How can a binder hold a site that mixes oily and polar chemistry? This surface of TonB from Rufibacter offers tyrosine rings and a leucine to pack against, backbone groups that need hydrogen-bond partners, and charged glutamates that are costly to take out of water. The binder is a nanobody, numbered sequentially along its chain, and all substitutions are made in it. Every structure and binding verdict here is computed, and none has been tested by experiment.

The target: MKLKNSLLAGLFALMTAGAFAFEAPRTVVQTGKLPVAEHYNGGQDSLVAHLQRSIQYPALAKRNRMQGQCIIGFTLQEDGAITNLKILKEVGGGTGQEALRVVQLLKFKAPGYSQQYSVPVNFKL

The starting nanobody: QVQLVESGGGLVQAGGSLRLSCTASGRTSGNYAMAWFRQAPGKERDRVSAITWSTGSAWYHDSVKGRFTISRDNAKNTVYLQMNSLKPEDTAVYYCAAIELQSFATEPLQRYWGQGTQVTVSS

Backbone model:
């Protein structure tokens, strides 16, 4: 049972040239773990709190009572800049665009290397 | 499993230079960033410089930019930190790290640490 699941099957995650699109869904958002949080002042709790605090619930989504988790993928550059943002999972009603906006507000410490990550942005009424 | 051994630390006067080395063994053919961190007494370990092994792309913390240079020697599995114009505030234990990069991180990146080497800059 050699399960280099973490890497190869994470491959799951990473299996093809279109890695970003195919790897993201479920495995990107582990229970309680956000790999990018090691680069955030205050760690994961602060990161999640900042995301939630920043949400302006889209009127269409609110009117239609749309709730759920958007997932935003991005590249964290060597200097901490956030680039290549993409909506990996959408809830609808403008929530994906709002999730992009709030992720762009984040400020990370420079990791010193370029690495792709994702974060969940939860919309709850 | 990657093992890292640092060397080159010591005592030097302000304005002087030192060259740190970090030799990796057991390293597989992964994609790695090699980095230097430092920890001064009573402070948290902080990032100093990094180099992506495959590309040679280097990064420097603002506090050392222009004074420190990171480089690599593929044949020796070694990274170097050339430290010039040293200041007393550069005094710290310097640690080498190897960080295994992923195409898309779904778990915290695996990283390996050396034992550290002391750098002391006297005024």
């Amino acid at each position: 049972m050699k399960l280099k699941n973490s890497l190869l099957a994470g491959l799951f995650a990473l299996m093809t040239a279109g890695a970003f699109a195919f790897e993201a869904p479920r495995t990107v958002v582990q229970t309680g773990k956000l790999p990018v949080a090691e680069h955030y002042n205050g760690g994961q709790d602060s990161l999640v709190a900042h995301l939630q605090r920043s949400i302006q619930y889209p009127a269409l989504a609110k009117r239609n009572r749309m709730q759920g988790q958007c997932i935003i993928g991005f590249t964290l550059q060597e200097d901490g800049a956030i680039t290549n943002l993409k909506i990996l999972k959408e809830v609808g009603g403008g929530t994906g665009q709002e999730a992009l906006r709030v992720v762009q507000l984040l400020k990370f410490k420079a990791p010193g290397y370029s690495q792709q990550y994702s974060v969940p942005v939860n919309f709850k009424l | 499993q990657v093992q890292l051994v640092e060397s080159g630390g010591g005592l030097v006067q302000a304005g002087g230079s030192l060259r740190l080395s970090c030799t990796a063994s057991g390293r597989t053919s992964g994609n790695y960033a090699m980095a230097w961190f430092r920890q001064a007494p009573g402070k948290e370990r902080d990032r100093v410089s990094a180099i992506t092994w495959s590309t040679g792309s280097a990064w420097y913390h603002d506090s050392v930019k222009g004074r420190f240079t990171i480089s690599r020697d593929n044949a020796k599995n070694t990274v170097y930190l050339q430290m010039n114009s040293l200041k007393p505030e550069d005094t710290a234990v310097y640690y080498c790290a190897a960080i295994e990069l992923q195409s898309f991180a779904t778990e915290p990146l695996q990283r390996y640490w050396g034992q550290g080497t002391q750098v002391t800059v006297s005024s």

Does Ile99 to Leu, in the CDR3 loop where the isoleucine packs against the target's Tyr113, favour or disfavour binding? It is predicted to disfavour it strongly. Leucine still meets Tyr113, but the binder's Phe104 loses target Leu88 and its Leu109 loses target Gln115. Moving the side chain's branch point may unsettle the rest of the loop.

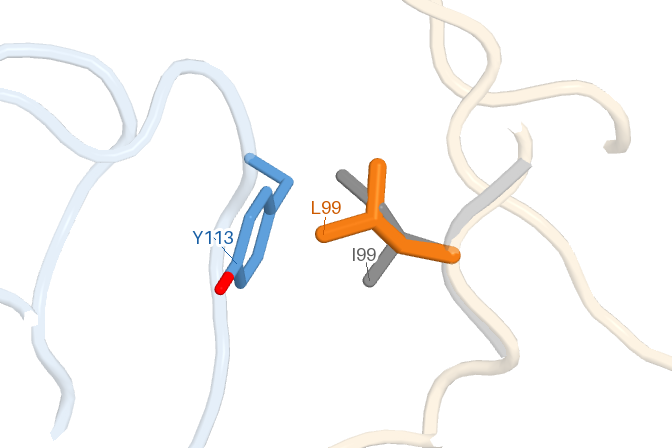
Ile99 to Leu beside target Tyr113, with the old side chain gray, the new one orange and target residues blue. Dashes in these pictures mark polar contacts in a single prediction; the text counts only contacts that most of the models share.

Leu101 also rests on target Tyr113, while Ser103 only grazes target Phe20, Gln115 and Gln116. Do Leu101 to Val and Ser103 to Tyr make a better, worse or equivalent binder? A far worse one, by prediction. No reliable bound arrangement emerges, so contacts cannot show which substitution is responsible.

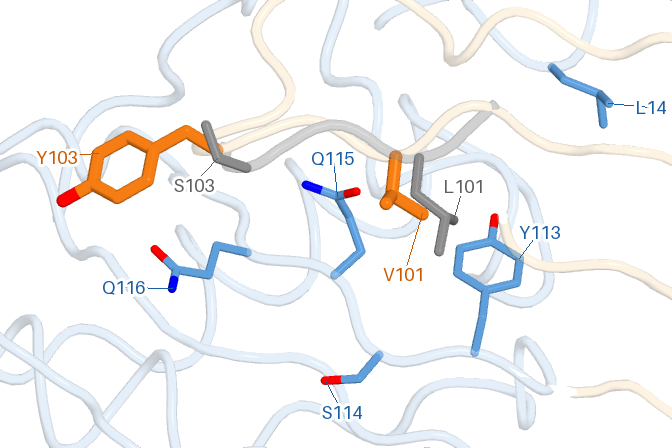
Leu101 to Val and Ser103 to Tyr, with target Tyr113, Gln115 and Gln116.

Is Ala33 to Trp, at a CDR1 position touching target Tyr113, likely to strengthen binding? No, the model expects much weaker binding. Tryptophan packs on target Gly112 and Tyr113 and hydrogen-bonds to the Gly112 backbone, but the binder shifts. Its framework Arg47 trades hydrogen bonds to target His39 and Ala110 for one to Pro111, and its Ala50 leaves Gly112. The large ring probably needs more room than the original fit allows.

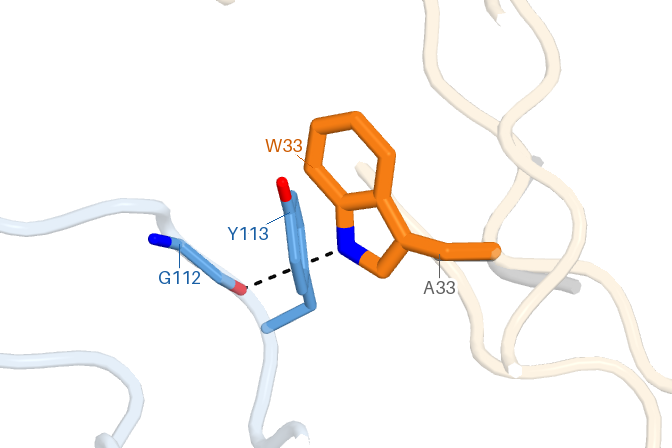
Ala33 to Trp near target Gly112 and Tyr113, with the old binder overlaid on the new pose.

Ser57, in CDR2, hydrogen-bonds to the target's Glu78. Does Ser57 to Phe favour or disfavour binding? Neither, in the prediction. The pose moves and the ring lies against Glu78, perhaps making up in packing for the lost hydrogen bond. The starting design remains the best design so far.

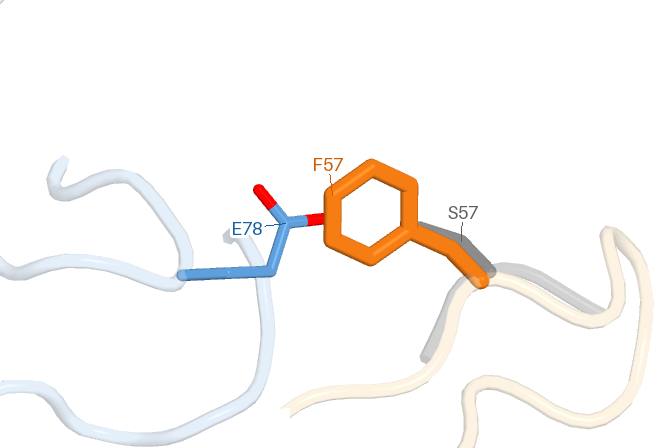
Ser57 to Phe beside target Glu78.

Ile99 to Phe replaces a partner of target Tyr113, and Ser103 to Ile replaces a residue that hardly touches the target. Is this mutant better, worse or equivalent? It is computed to be far worse, with no dependable pose. A ring at 99 may crowd the tyrosine, though the two effects cannot be separated.

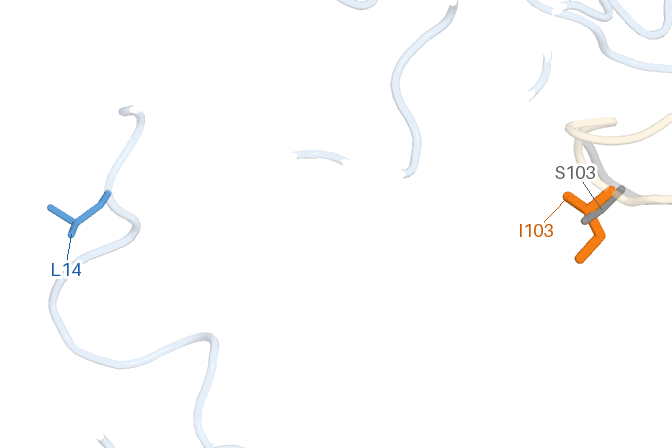
Ser103 to Ile, with target Leu14.

Are Leu101 to Asn, against target Tyr113, and Thr106 to Asn, against target Thr27 and Val28, likely to strengthen binding? No, they are predicted to weaken it greatly. The model cannot place the binder with confidence. Both put a polar amide where there was packing, and either could be costly.

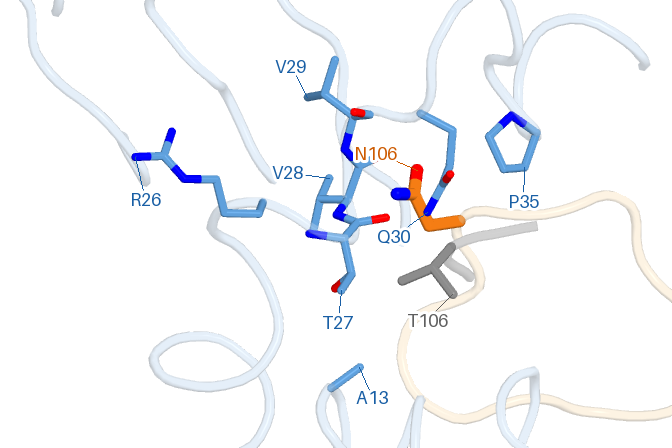
Thr106 to Asn near target Thr27 and Val28, with the mutant overlaid on the earlier pose.

Does Leu101 to Asn alone, changing just that partner of target Tyr113, favour or disfavour binding? It heavily disfavours predicted binding, again leaving the pose uncertain. This substitution is enough to do the damage, probably because a short amide covers an aromatic ring poorly compared with leucine.

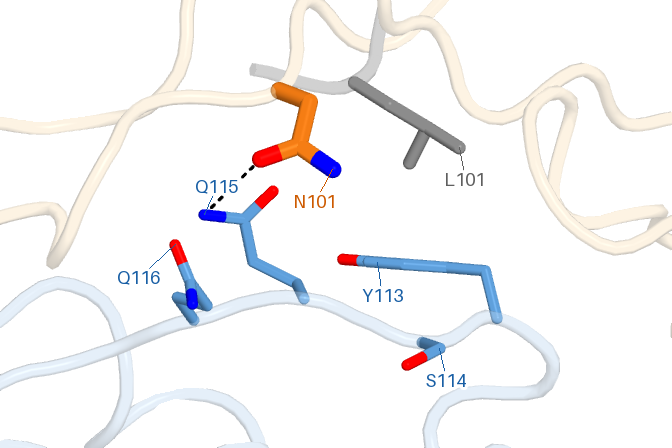
Leu101 to Asn, with target residues Tyr113 to Gln116.

Suppose Leu101 to Asn, at target Tyr113, is joined by Ser103 to Leu, at the lightly engaged position nearby. Better, worse or equivalent? The prediction is far worse than the best design so far, with no trustworthy pose. A leucine two positions along apparently cannot stand in for the one removed.

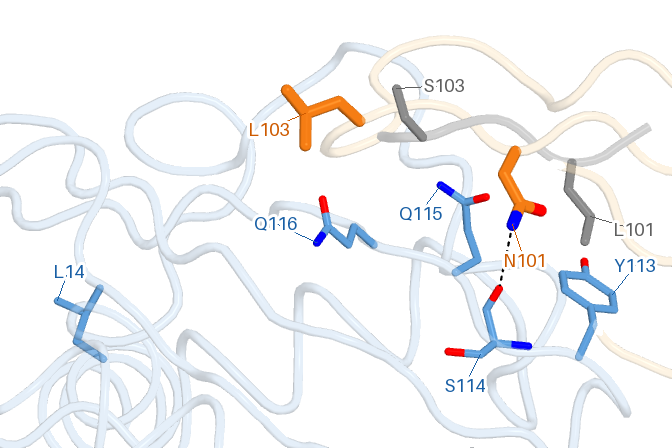
Leu101 to Asn and Ser103 to Leu, with target Leu14 and Tyr113 to Gln116.

The binder's Arg111, in CDR3, forms a salt bridge with Glu38 on a target helix. Is Arg111 to Lys likely to strengthen binding? Yes, the prediction improves. Lysine keeps the salt bridge, the pose shifts, and the binder's Arg47 gains packing on target Pro111. The smaller charged group may let the surfaces settle together more comfortably. This mutant becomes the best design so far, and Lys111 is carried forward.

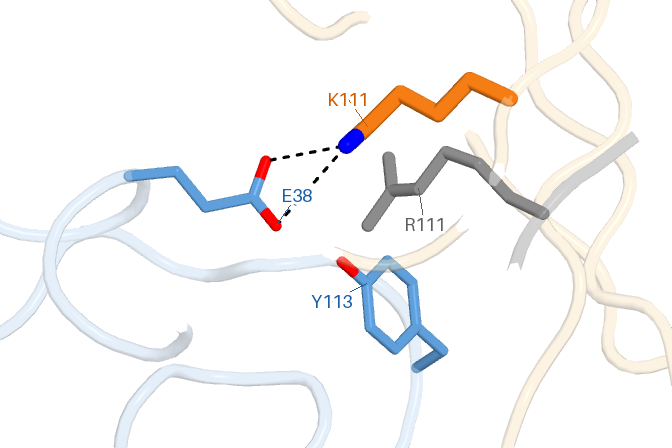
Arg111 to Lys, with target Glu38 and Tyr113.

The binder's Ile99 and Leu109 both pack on target Tyr113, and Leu109 also reaches Gln115. Do Ile99 to Val and Leu109 to Val favour or disfavour binding? They sharply disfavour it in the model. Val99 keeps its contact, but Val109 only brushes target Glu38 and Tyr113. The shorter side chains probably leave the tyrosine less well covered.

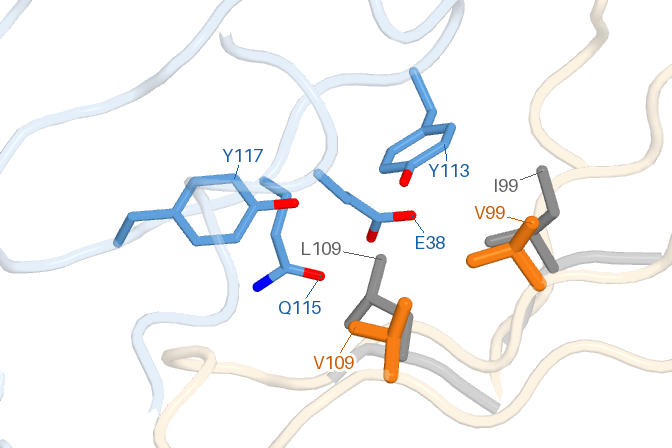
Ile99 to Val and Leu109 to Val, with target Glu38, Tyr113, Gln115 and Tyr117.

Thr106 now just skims target Pro35, while Leu109 lies on target Tyr113 and Gln115. Do Thr106 to Ser and Leu109 to Phe give a better, worse or equivalent binder? A much worse one is expected. Serine makes only faint contact, and phenylalanine packs on target Pro35 and Tyr117 instead of the leucine's partners. The pose shifts and the binder's Ser57 loses its hydrogen bond to target Glu78, suggesting a disturbance across the interface.

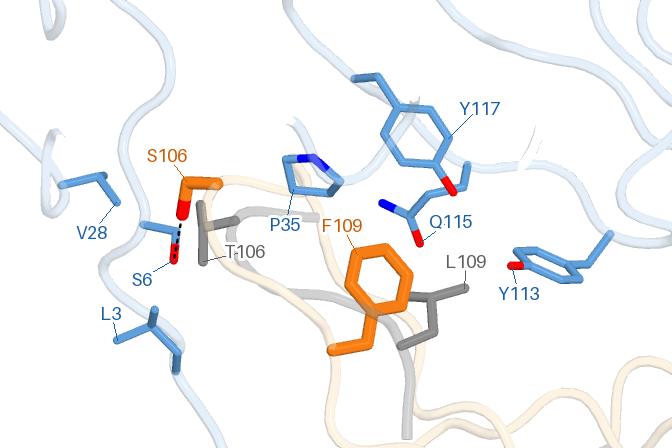
Thr106 to Ser and Leu109 to Phe, with target Val28, Pro35, Tyr113 and Tyr117.

Is Leu101 to Phe, at the leucine's contact with target Tyr113, likely to strengthen binding? No, predicted binding is much weaker. The ring still touches Tyr113, but the binder moves and the bond from its Ser57 to target Glu78 breaks. Taken with the asparagine result, this suggests that position 101 needs leucine's shape as well as its oiliness.

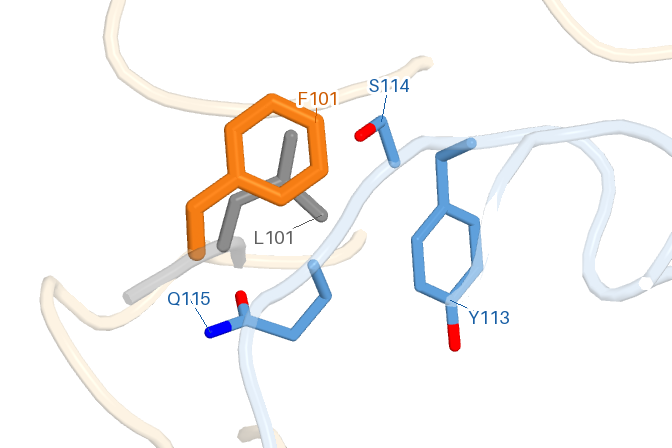
Leu101 to Phe, with target Tyr113, Ser114 and Gln115.

Do Ile99 to Leu, at target Tyr113, and Leu109 to Tyr, at target Tyr113 and Gln115, favour or disfavour binding? The computation strongly disfavours the pair. Leu99 still meets Tyr113 and the binder's Ala105 picks up target Pro35, but Tyr109 finds no stable contact. That loss may add to the cost seen earlier for Leu99 alone.

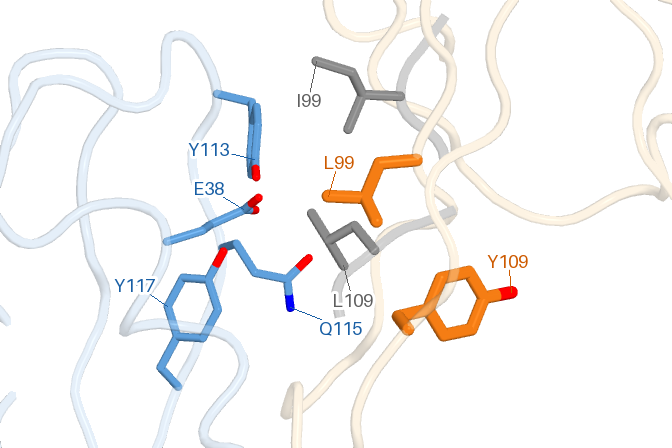
Ile99 to Leu and Leu109 to Tyr, with target Glu38, Tyr113, Gln115 and Tyr117.

Ser103 now hydrogen-bonds through its backbone to target Gln116, and Thr106 scarcely reaches target Pro35. Do Ser103 to Glu and Thr106 to Trp make a better, worse or equivalent binder? A better one, as modelled. Glu103 keeps the backbone bond, and Trp106 packs on target Ala24 and Val28. The binder's Arg47 leaves target Pro111 and comes near the like-charged target Lys109. New hydrophobic packing plausibly explains the gain, but neither substitution is tested alone. Both are carried forward with Lys111 in the new best design so far.

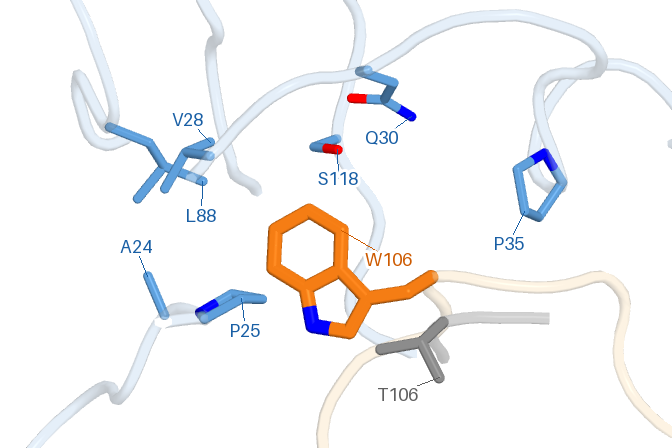
Thr106 to Trp, with target Ala24, Val28 and Pro35.

Is Leu109 to Phe by itself, replacing a partner of target Tyr113 and Gln115, likely to strengthen binding? No, a large loss is predicted. Phenylalanine keeps both contacts and adds target Tyr117, but the pose shifts. The contacts do not explain the loss, though the ring may fit only by displacing the binder.

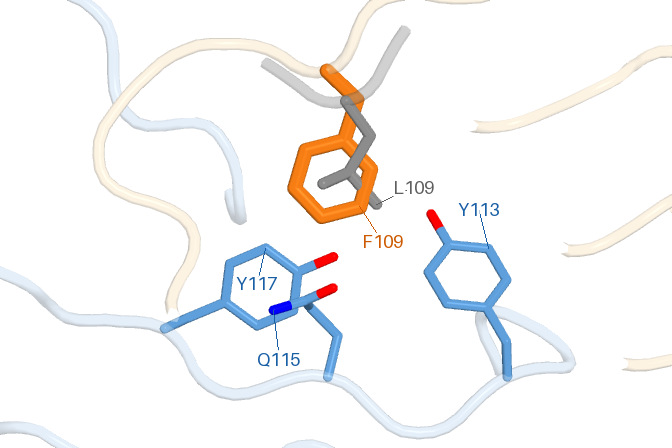
Leu109 to Phe, with target Tyr113, Gln115 and Tyr117.

The binder's Phe104 spreads over target Leu88, Gln116, Tyr117 and Ser118. Does Phe104 to Asp favour or disfavour binding? It greatly disfavours computed binding. Aspartate retains only a glancing contact with Gln116. A short, charged side chain presumably prefers water and cannot cover these strand residues as the ring does.

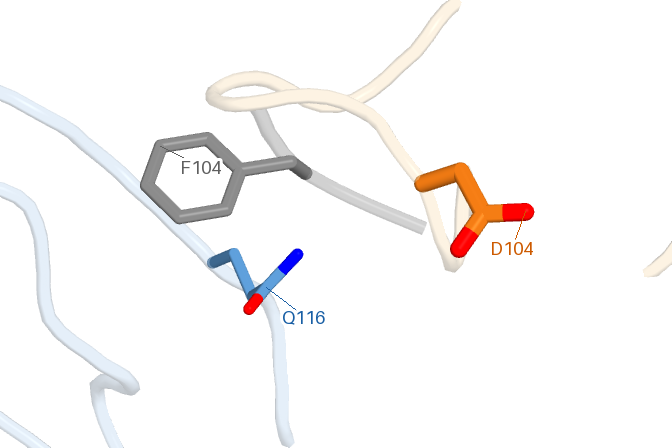
Phe104 to Asp near target Gln116, with the old binder overlaid on the new pose.

With Glu103 and Trp106 in place, does Leu101 to Phe, against target Tyr113, give a better, worse or equivalent binder? The prediction is again far worse. The ring still packs on Tyr113, and the contacts offer no clear cause, although the repeated result suggests a poor match in shape.

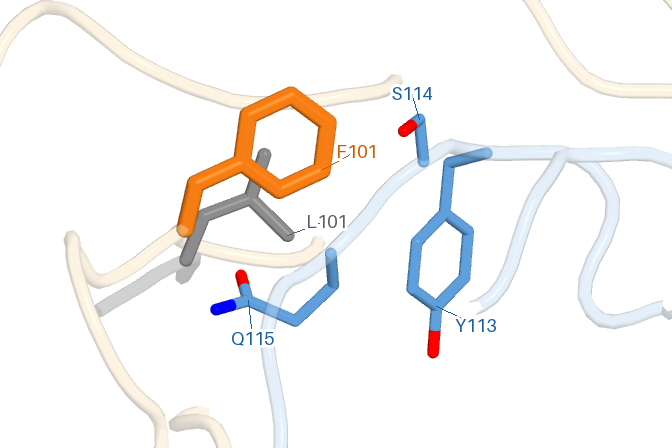
Leu101 to Phe in the design carrying Glu103 and Trp106, with target Tyr113, Ser114 and Gln115.

The best design overall combines Ser103 to Glu, Thr106 to Trp and Arg111 to Lys. It is predicted to bind far better than the starting nanobody, with a confidently modelled interface.

Its sequence: QVQLVESGGGLVQAGGSLRLSCTASGRTSGNYAMAWFRQAPGKERDRVSAITWSTGSAWYHDSVKGRFTISRDNAKNTVYLQMNSLKPEDTAVYYCAAIELQEFAWEPLQKYWGQGTQVTVSS

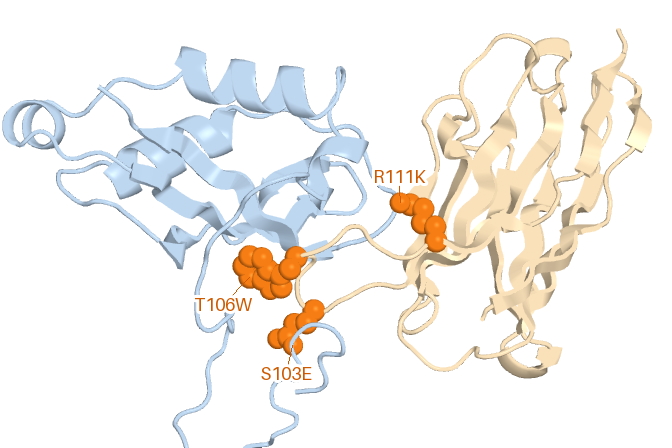
The final complex, with the target pale blue, the binder pale orange and the side chains changed from the start as orange spheres.

So what does this target want from a binder? The predictions favour a close fit around its Tyr113, supplied by the binder's small Ala33 and aliphatic Ile99, Leu101 and Leu109. They favour the ring of Phe104 over the target's strands, alongside backbone hydrogen bonds from binder positions 102, 103 and 105 to target Gln115 and Gln116. Lysine is preferred to arginine at binder position 111, opposite target Glu38, and Trp106 paired with Glu103 extends the packing to target Ala24 and Val28. The binder's Arg47, Ala50 and Trp59 hold the target loop around Ala110 and Gly112, though they are never varied, and position 57 accepts serine or phenylalanine.

The predictions argue against aspartate at binder position 104, asparagine at 101, and bulky rings at 33, 101 or 109. Around the target's Tyr113, even exchanging the binder's Ile99 for leucine is best avoided.